Substitutions in a nanobody designed against a four-helix bundle protein

The target is a four-helix bundle protein, with the sequence: MGSASKWSHGGLERKSVNILRLLSELEGCYQLTKYMAFDEDNAILDEMKQKYYKLYFKLSKEEKLNGS

The starting nanobody, numbered sequentially along its chain, is: QVQLQESGGGLVQPGGSLTLSCAASGYTNGIFAMGWFRQAPGKENEGVAAILIPIDRITYADSVKGRFTISRDNAKDTVYLRMNSLKPEDTAIYYCASYTFLRRTGDNFSYWGQGTQVTVSS

Modelled complex:
């Protein structure tokens, strides 16, 4: 069973690290729109956060299984 | 250390225009979300406009739609609020605010400027 490549497929980083960075940016947008009472944008951001959180867990689990 | 500095406030007649600037410094990853807020005497803060770079969205409070425009320059260190067709009810201290990294436990914006006064006098 081969180990995972030493390259992440977002350049030099693992895919899960790139998703975590996106999640932190989405959280900032979510908090901003929540405080501004921009409900439609806030709901869109909440849905996106949930989607990418699930993707993060999936990729993180796969990377641990492949890493050794 | 992120620092935000508003400028461009002043006194204008109804129907006039102003452009506010919010200069950001100390960012390691650049601005990804910024909001303009305002506070009139005796009122709570009101969200005015937001730019949400990761999702390529710009949004406005209903009270300013069609009159105000948020934008940023190509260098990503300054965000603008162009205010047209100003009304006396737009009179307020205008603040910019930004968020940075996710690992915070708070529910407030990470950074706020000092504010710039806009006065629309009839």
């Amino acid at each position: 069973m081969g180990s995972a490549s030493k390259w992440s497929h977002g350049g030099l980083e693992r895919k899960s690290v790139n998703i975590l960075r996106l999640l932190s940016e989405l959280e900032g947008c979510y908090q901003l729109t929540k405080y501004m009472a921009f409900d439609e944008d806030n709901a869109i951001l909440d849905e996106m956060k949930q989607k990418y959180y699930k993707l993060y867990f999936k990729l993180s689990k796969e990377e641990k299984l492949n890493g050794s | 250390q992120v620092q935000l500095q508003e400028s461009g406030g002043g006194l204008v007649q109804p129907g006039g225009s102003l452009t506010l600037s919010c200069a950001a410094s100390g960012y390691t990853n650049g601005i990804f979300a910024m909001g303009w807020f305002r506070q009139a005497p005796g009122k709570e803060n009101e969200g005015v406009a937001a730019i949400l770079i990761p999702i390529d969205r710009i949004t406005y409070a209903d009270s300013v739609k069609g009159r105000f425009t948020i934008s940023r320059d190509n260098a990503k260190d300054t965000v603008y609020l162009r205010m047209n067709s100003l009304k006396p009810e737009d009179t307020a201290i205008y603040y910019c605010a930004s968020y940075t990294f996710l690992r915070r436990t708070g529910d407030n914006f990470s950074y706020w400027g000092q504010g710039t006064q806009v006065t629309v006098s009839s």

All structures and binding effects described here come from computation rather than measurement.

Here P54Q is examined, in CDR2, where the proline rests against target E25 and C29. Predicted binding is diminished, and the starting design remains the current lead. The glutamine reaches target L22 and hydrogen-bonds to E25 but leaves C29. The new bond probably does not repay the cost of replacing a compact ring with a flexible polar chain.

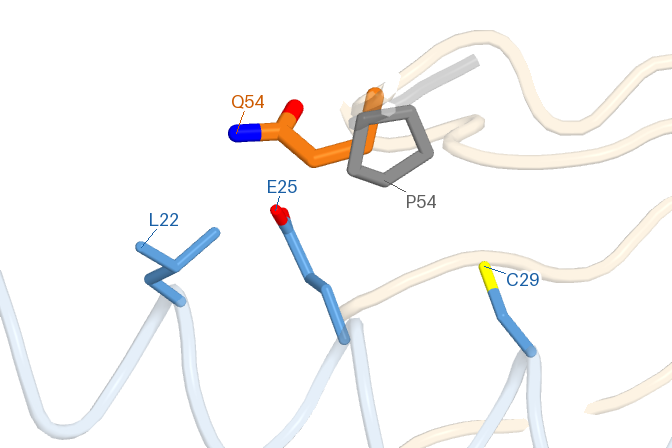
P54Q beside target L22, E25 and C29, with the old side chain gray, the new one orange and target residues blue. Dashes in these pictures mark polar contacts in a single prediction; the text goes by what most predictions agree on, which may be fewer bonds.

L52T alters a CDR2 leucine lying against target C29 and T33. Should it be adopted, the target is expected to be held far more weakly. No reliable binding mode emerges, possibly because the shorter, more polar threonine cannot cover this patch of helix.

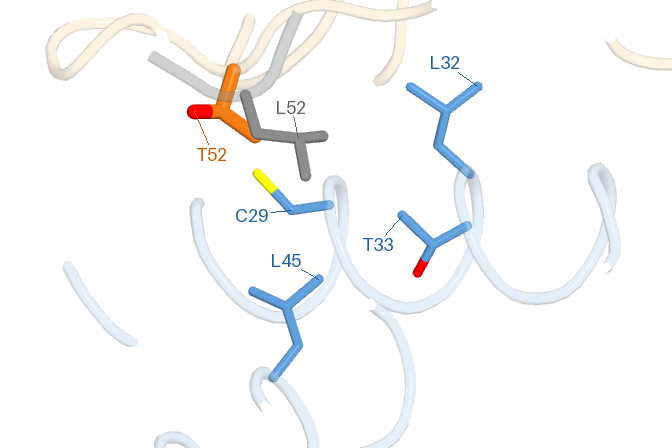
L52T overlaid on the earlier pose, with target C29, L32, T33 and L45.

L52W puts a large aromatic ring at the same contact with target C29 and T33. In terms of predicted binding, it is a large step backward from the current lead. Again the complex cannot be modelled with confidence. Together, the two mutants suggest a space closely matched to leucine in size and shape.

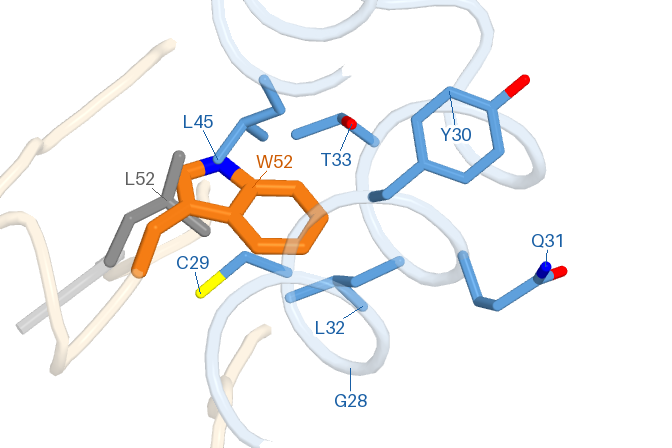
L52W overlaid on the earlier pose, with target C29, L32, T33 and nearby residues.

A50F and P54I together change two CDR2 residues, the alanine touching target M36 and F38 and the proline touching target E25 and C29. In their presence, modelled binding appears greatly diminished, with no dependable placement of the nanobody. Crowding by a phenyl ring at position 50 is plausible, although the two effects cannot be separated.

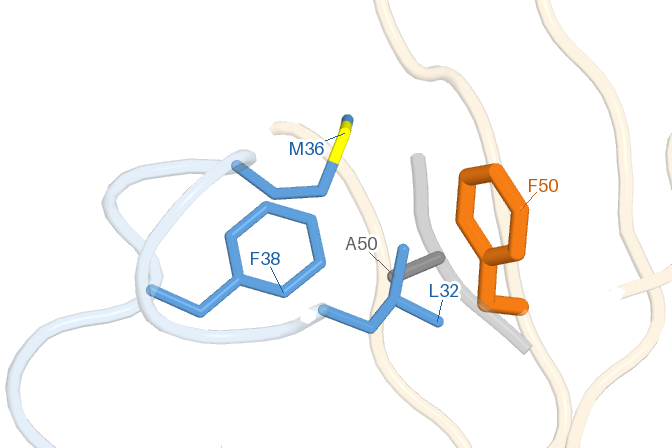
A50F with target L32, M36 and F38.

The next mutant carries F109P, at a CDR3 position with no consistent target contact. Predicted binding is essentially unaffected, and the substitution is not kept. Binder P109 and N108 both come to touch target Y35, but these contacts seem to add little.

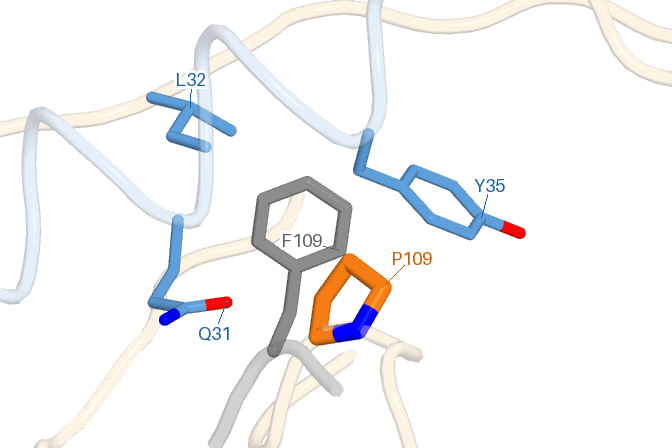
F109P with target Q31, L32 and Y35.

F32H and A33S add polarity to CDR1, where the original residues touch target E25 and C29, respectively. With both adopted, the target is predicted to be held about equally tightly, so the current lead stands. The histidine only grazes E25, while the serine retains C29. This part of the loop appears to tolerate polar residues of similar size.

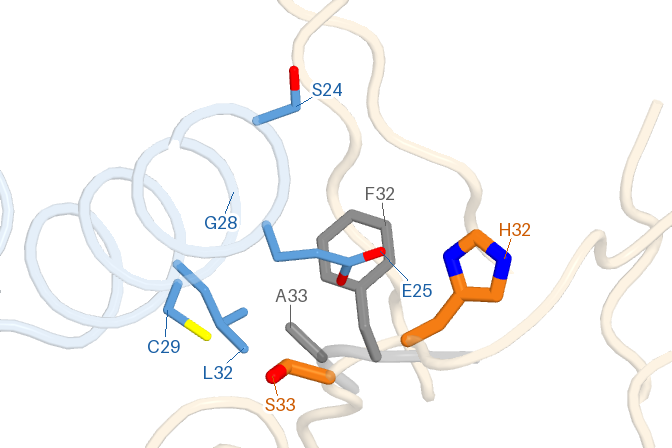
F32H and A33S with target E25, G28, C29 and nearby residues.

D107E lengthens an acidic CDR3 side chain that makes no steady contact with the target. For predicted binding, it is neither a gain nor a loss, and it is set aside. The glutamate also finds no partner, consistent with a change that preserves the charge and offers no new interaction.

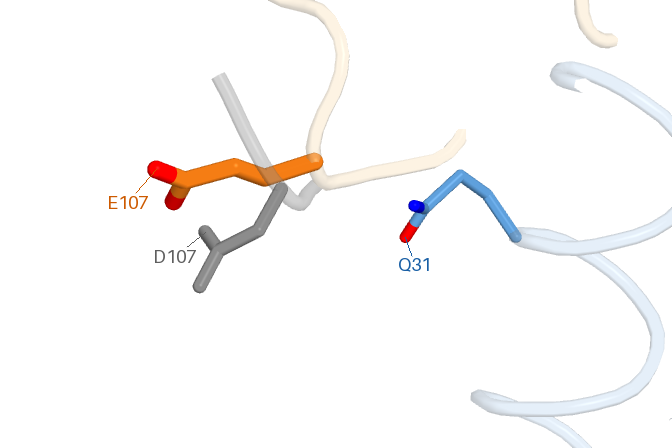
D107E with target Q31.

P54F replaces the proline on target E25 and C29, and F101R replaces a CDR3 phenylalanine on target S24. In the presence of this pair, computed binding appears diminished. The nanobody shifts, with F54 meeting target L22 and E25, R101 scarcely reaching E25, and contacts to target C29, Q31 and F38 lost elsewhere. The bulky ring may displace the loop, though the arginine could equally contribute.

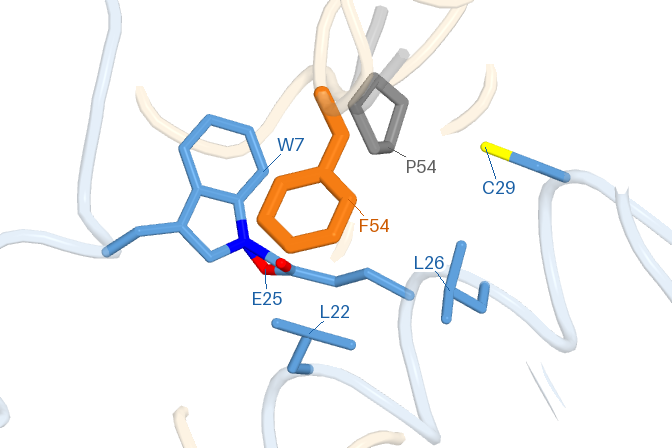
P54F with target L22, E25, L26, C29 and W7.

Here T59S and D107N are examined. The CDR2 threonine touches target F38 and D41 and hydrogen-bonds to the latter, whereas the aspartate has no steady partner. Predicted binding is enhanced, and this mutant becomes the current lead. Binder S59 keeps the F38 contact and the hydrogen bond, while N107 bonds to the side chain and backbone of target S24. Binder F32 gains target G28 and C29, although binder W112 leaves target Y35. The new bonds and the removal of a negative charge facing an acidic helix may help, but neither substitution is tested alone.

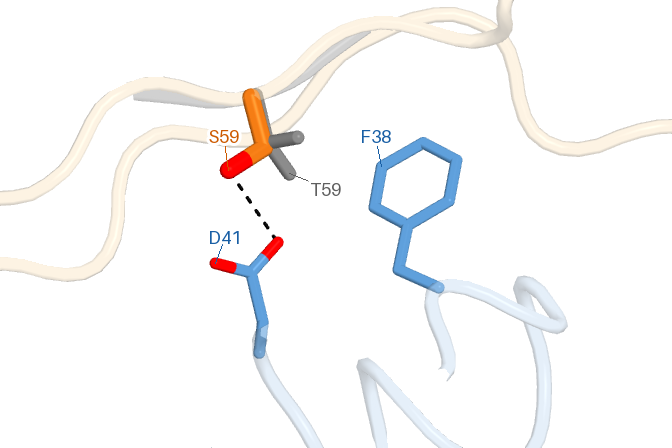
T59S with target F38 and D41.

A50G, L52P, Y99G and F101L are combined next. In CDR2, A50 touches target M36 and L52 touches target C29, T33 and D41; in CDR3, Y99 touches target G28 and L32 and F101 touches target S24. Should all four be adopted, the target is expected to be held much more weakly. No credible complex is obtained. Every side chain shrinks, which probably strips away too much packing, and glycine and proline may also reshape the loops.

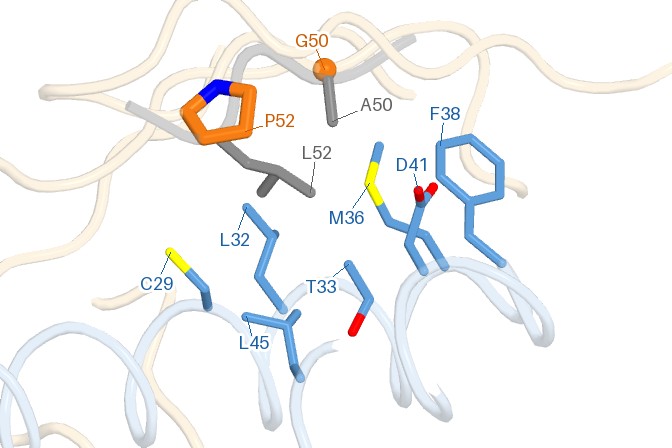
L52P and A50G overlaid on the earlier pose, with target C29, T33, M36, F38 and nearby residues.

F32R replaces the CDR1 ring that now covers target E25, G28 and C29. In predicted binding, it is a step backward from the current lead. The arginine touches only E25 and forms no salt bridge with it. A flat ring, whether phenylalanine or histidine, seems to suit this surface better than a long charged chain.

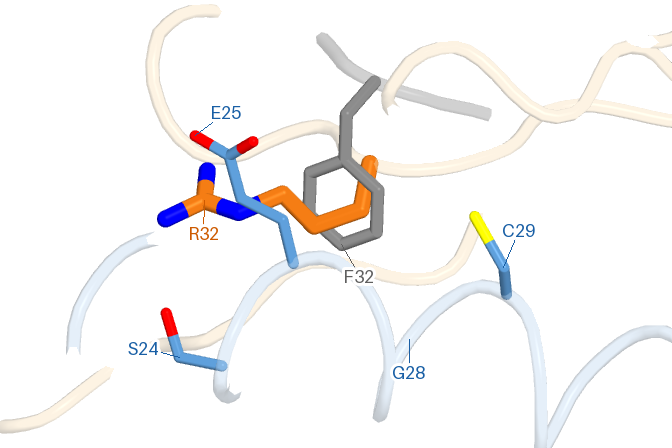
F32R with target S24, E25, G28 and C29.

Another mutant combines G35L, I55S, R57H and S59I. Binder G35, in CDR1, has no steady contact. In CDR2, I55 lies on target L45 and M48, R57 touches target I44 and forms a salt bridge with target D41, and S59 touches target F38 and hydrogen-bonds to D41. With these substitutions, modelled binding appears severely diminished, and the orientation of the nanobody is uncertain. Removing both polar links to D41 along with a hydrophobic contact is a likely cause, though individual effects are unresolved.

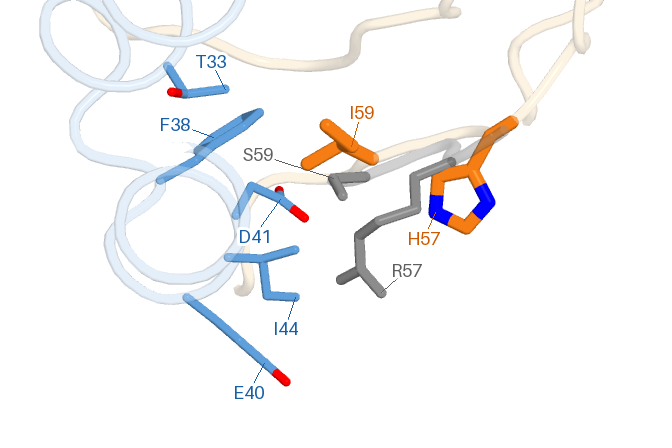
S59I and R57H overlaid on the earlier pose, with target F38, D41, I44 and nearby residues.

Here P54V is examined, again replacing the proline on target E25 and C29. Predicted binding is enhanced, and valine is carried into the current lead. It touches only E25, but binder N108 gains hydrogen bonds to target S24, while binder R103 approaches the like-charged target R21. The local contacts do not explain the gain. A small nonpolar residue free of proline's backbone constraint may let the loops settle better.

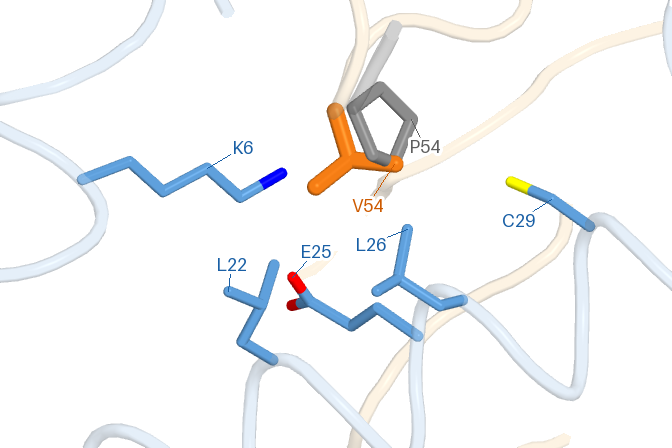
P54V with target L22, E25, C29 and nearby residues.

F32W enlarges the ring on target E25, G28 and C29, and R57W replaces the salt-bridge partner of target D41. If both are adopted, the target is predicted to be held far more weakly. The nanobody moves, leaving W32 on E25 and G28 and W57 on target I44 and M48. Binder F37, L52 and I55 lose target L32, T33 and L45, respectively. The new packing apparently cannot offset this displacement and the missing salt bridge.

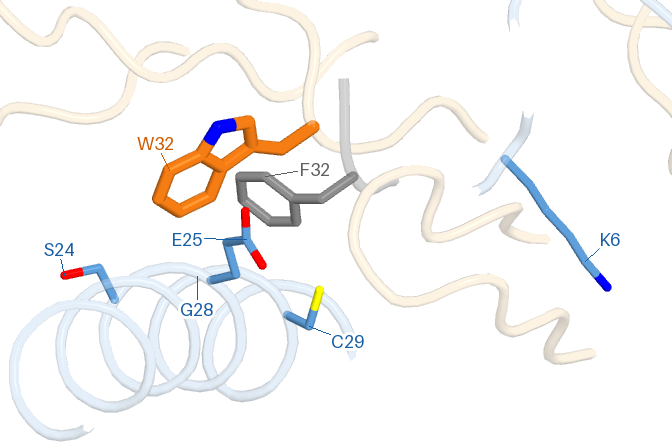
F32W with target E25, G28, C29 and nearby residues.

V54N and G106E change the valine on target E25 and a CDR3 glycine that brushes target S24. In terms of predicted binding, the pair is a major step backward. Binder N54 hydrogen-bonds to E25, E106 finds no partner, and I55 loses target L45. As with glutamine, an amide at position 54 bonds to E25 without evident benefit, although the loss of glycine's flexibility may also matter.

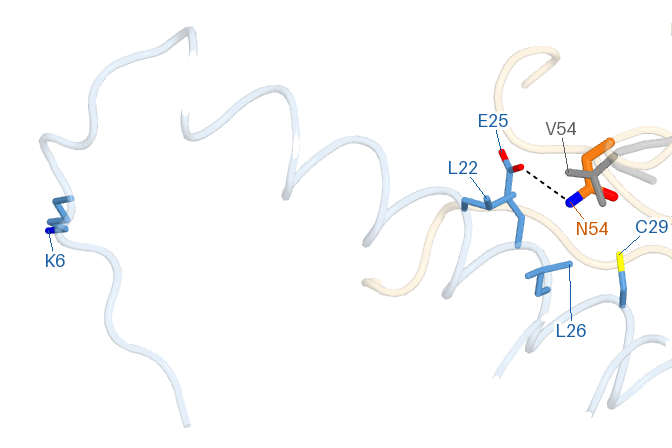
V54N with target L22, E25, C29 and nearby residues.

G106D and N108R alter two CDR3 residues near target S24, which the glycine just reaches and the asparagine engages through hydrogen bonds. In their presence, computed binding appears diminished. Neither new side chain holds a contact, and binder F101 loses target R21. The missing bonds may be responsible, or the loop may disfavor an acidic residue in place of G106.

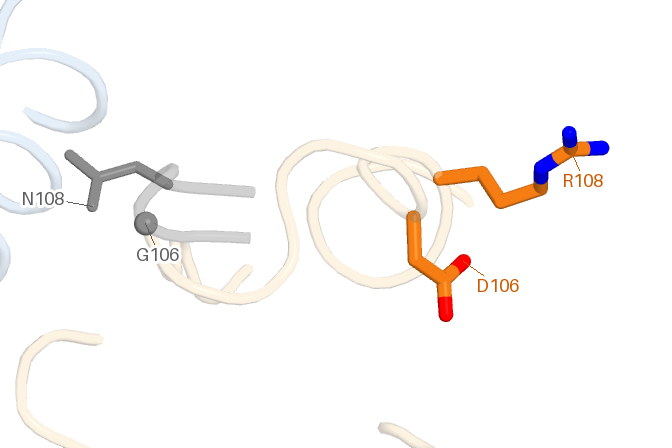
N108R and G106D, with the earlier binder overlaid on the new pose and no target residue near enough to draw.

Here S59M is examined, at the serine that touches target F38 and hydrogen-bonds to target D41. Predicted binding is sharply diminished. Methionine contacts target T33, F38 and D41 but loses the hydrogen bond, while binder L52 leaves T33 and I55 leaves target L45. This site probably needs a short hydroxyl-bearing residue, as both serine and threonine are.

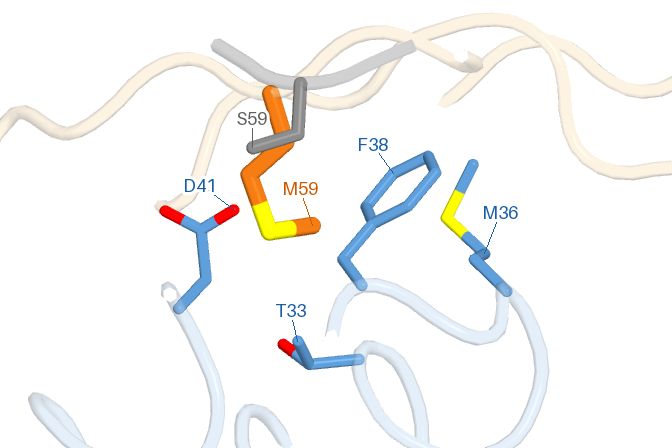
S59M with target T33, M36, F38 and D41.

N29D in CDR1 is combined with Y99P, F101H and F109Y in CDR3. Binder N29 grazes target R21, Y99 touches target L32, F101 lies along target R21, S24 and E25, and F109 has no steady contact. Should all four be adopted, the target is expected to be held more tightly, and this mutant becomes the current lead. Binder H101 hydrogen-bonds to E25, P99 rests on target G28, Y109 meets target Q31, and D29 still barely reaches R21. Binder W112 regains target Y35, and R103 moves away from R21, though N108 loses its bonds to S24. A closer polar fit and less charge repulsion may explain the gain, which cannot be assigned to one substitution.

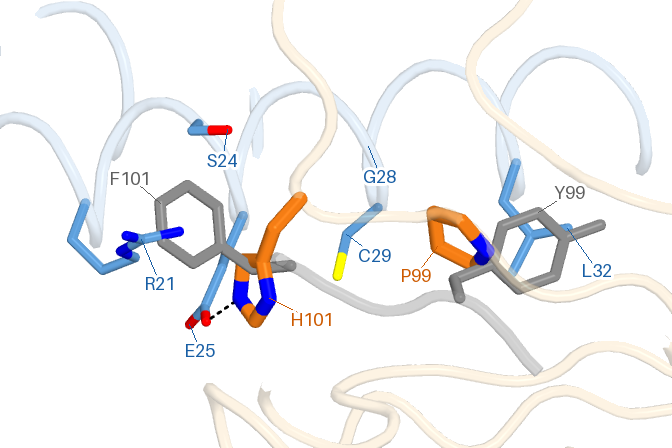
F101H and Y99P with target E25, G28, L32 and nearby residues.

A50W enlarges the alanine that touches target M36 and F38. For predicted binding, it is a large step backward from the current lead. The tryptophan spreads over target C29, L32, T33, M36, F38 and D41, but binder L52 loses C29 and T33, and V54 loses target E25. The ring seems to gain its contacts by prying the rest of CDR2 from the helix.

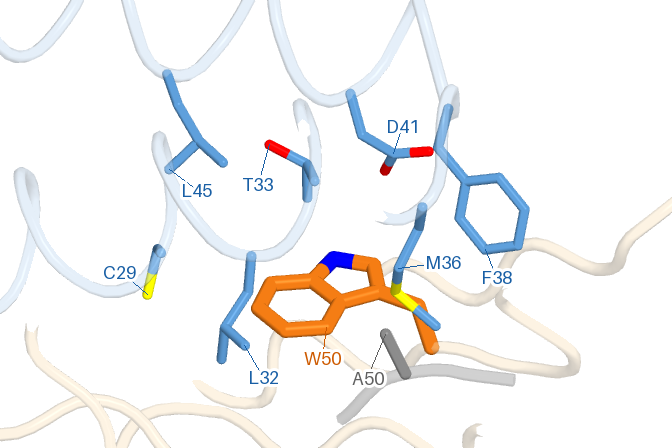
A50W with target C29, T33, M36, F38 and nearby residues.

The best design carries N29D, P54V, T59S, Y99P, F101H, D107N and F109Y. It is predicted to bind far better than the starting nanobody, and its interface is modelled with confidence.

Its sequence is: QVQLQESGGGLVQPGGSLTLSCAASGYTDGIFAMGWFRQAPGKENEGVAAILIVIDRISYADSVKGRFTISRDNAKDTVYLRMNSLKPEDTAIYYCASPTHLRRTGNNYSYWGQGTQVTVSS

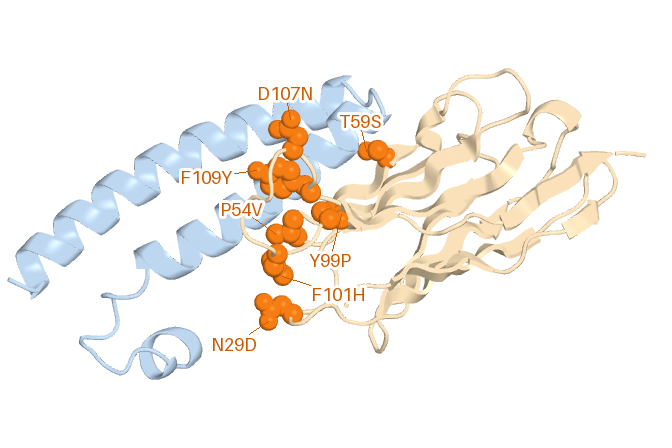
The final complex, with the target pale blue, the binder pale orange and the substituted side chains as orange spheres.

Overall, the predictions favor a closely fitted CDR2, with a small alanine at position 50 against target M36 and F38, leucine at 52 against target C29 and T33, a compact nonpolar valine at 54 beside target E25, and isoleucine at 55 on target L45 and M48. They favor giving target D41 two polar partners, a salt bridge from binder R57 and a hydrogen bond from a short hydroxyl side chain at 59. Binder framework residues F37 and W112 supply aromatic packing around target Y35, although neither is varied here.

Toward target E25, G28 and Q31, the predictions favor a moderately sized ring at binder position 32 and the CDR3 combination of P99, H101 and Y109. They disfavor large aromatics at binder positions 50 and 52, amides at 54, arginine at 32 and nonpolar replacements at 59. Extra contacts tend not to help when they displace the existing CDR2 packing or cost a link to target D41.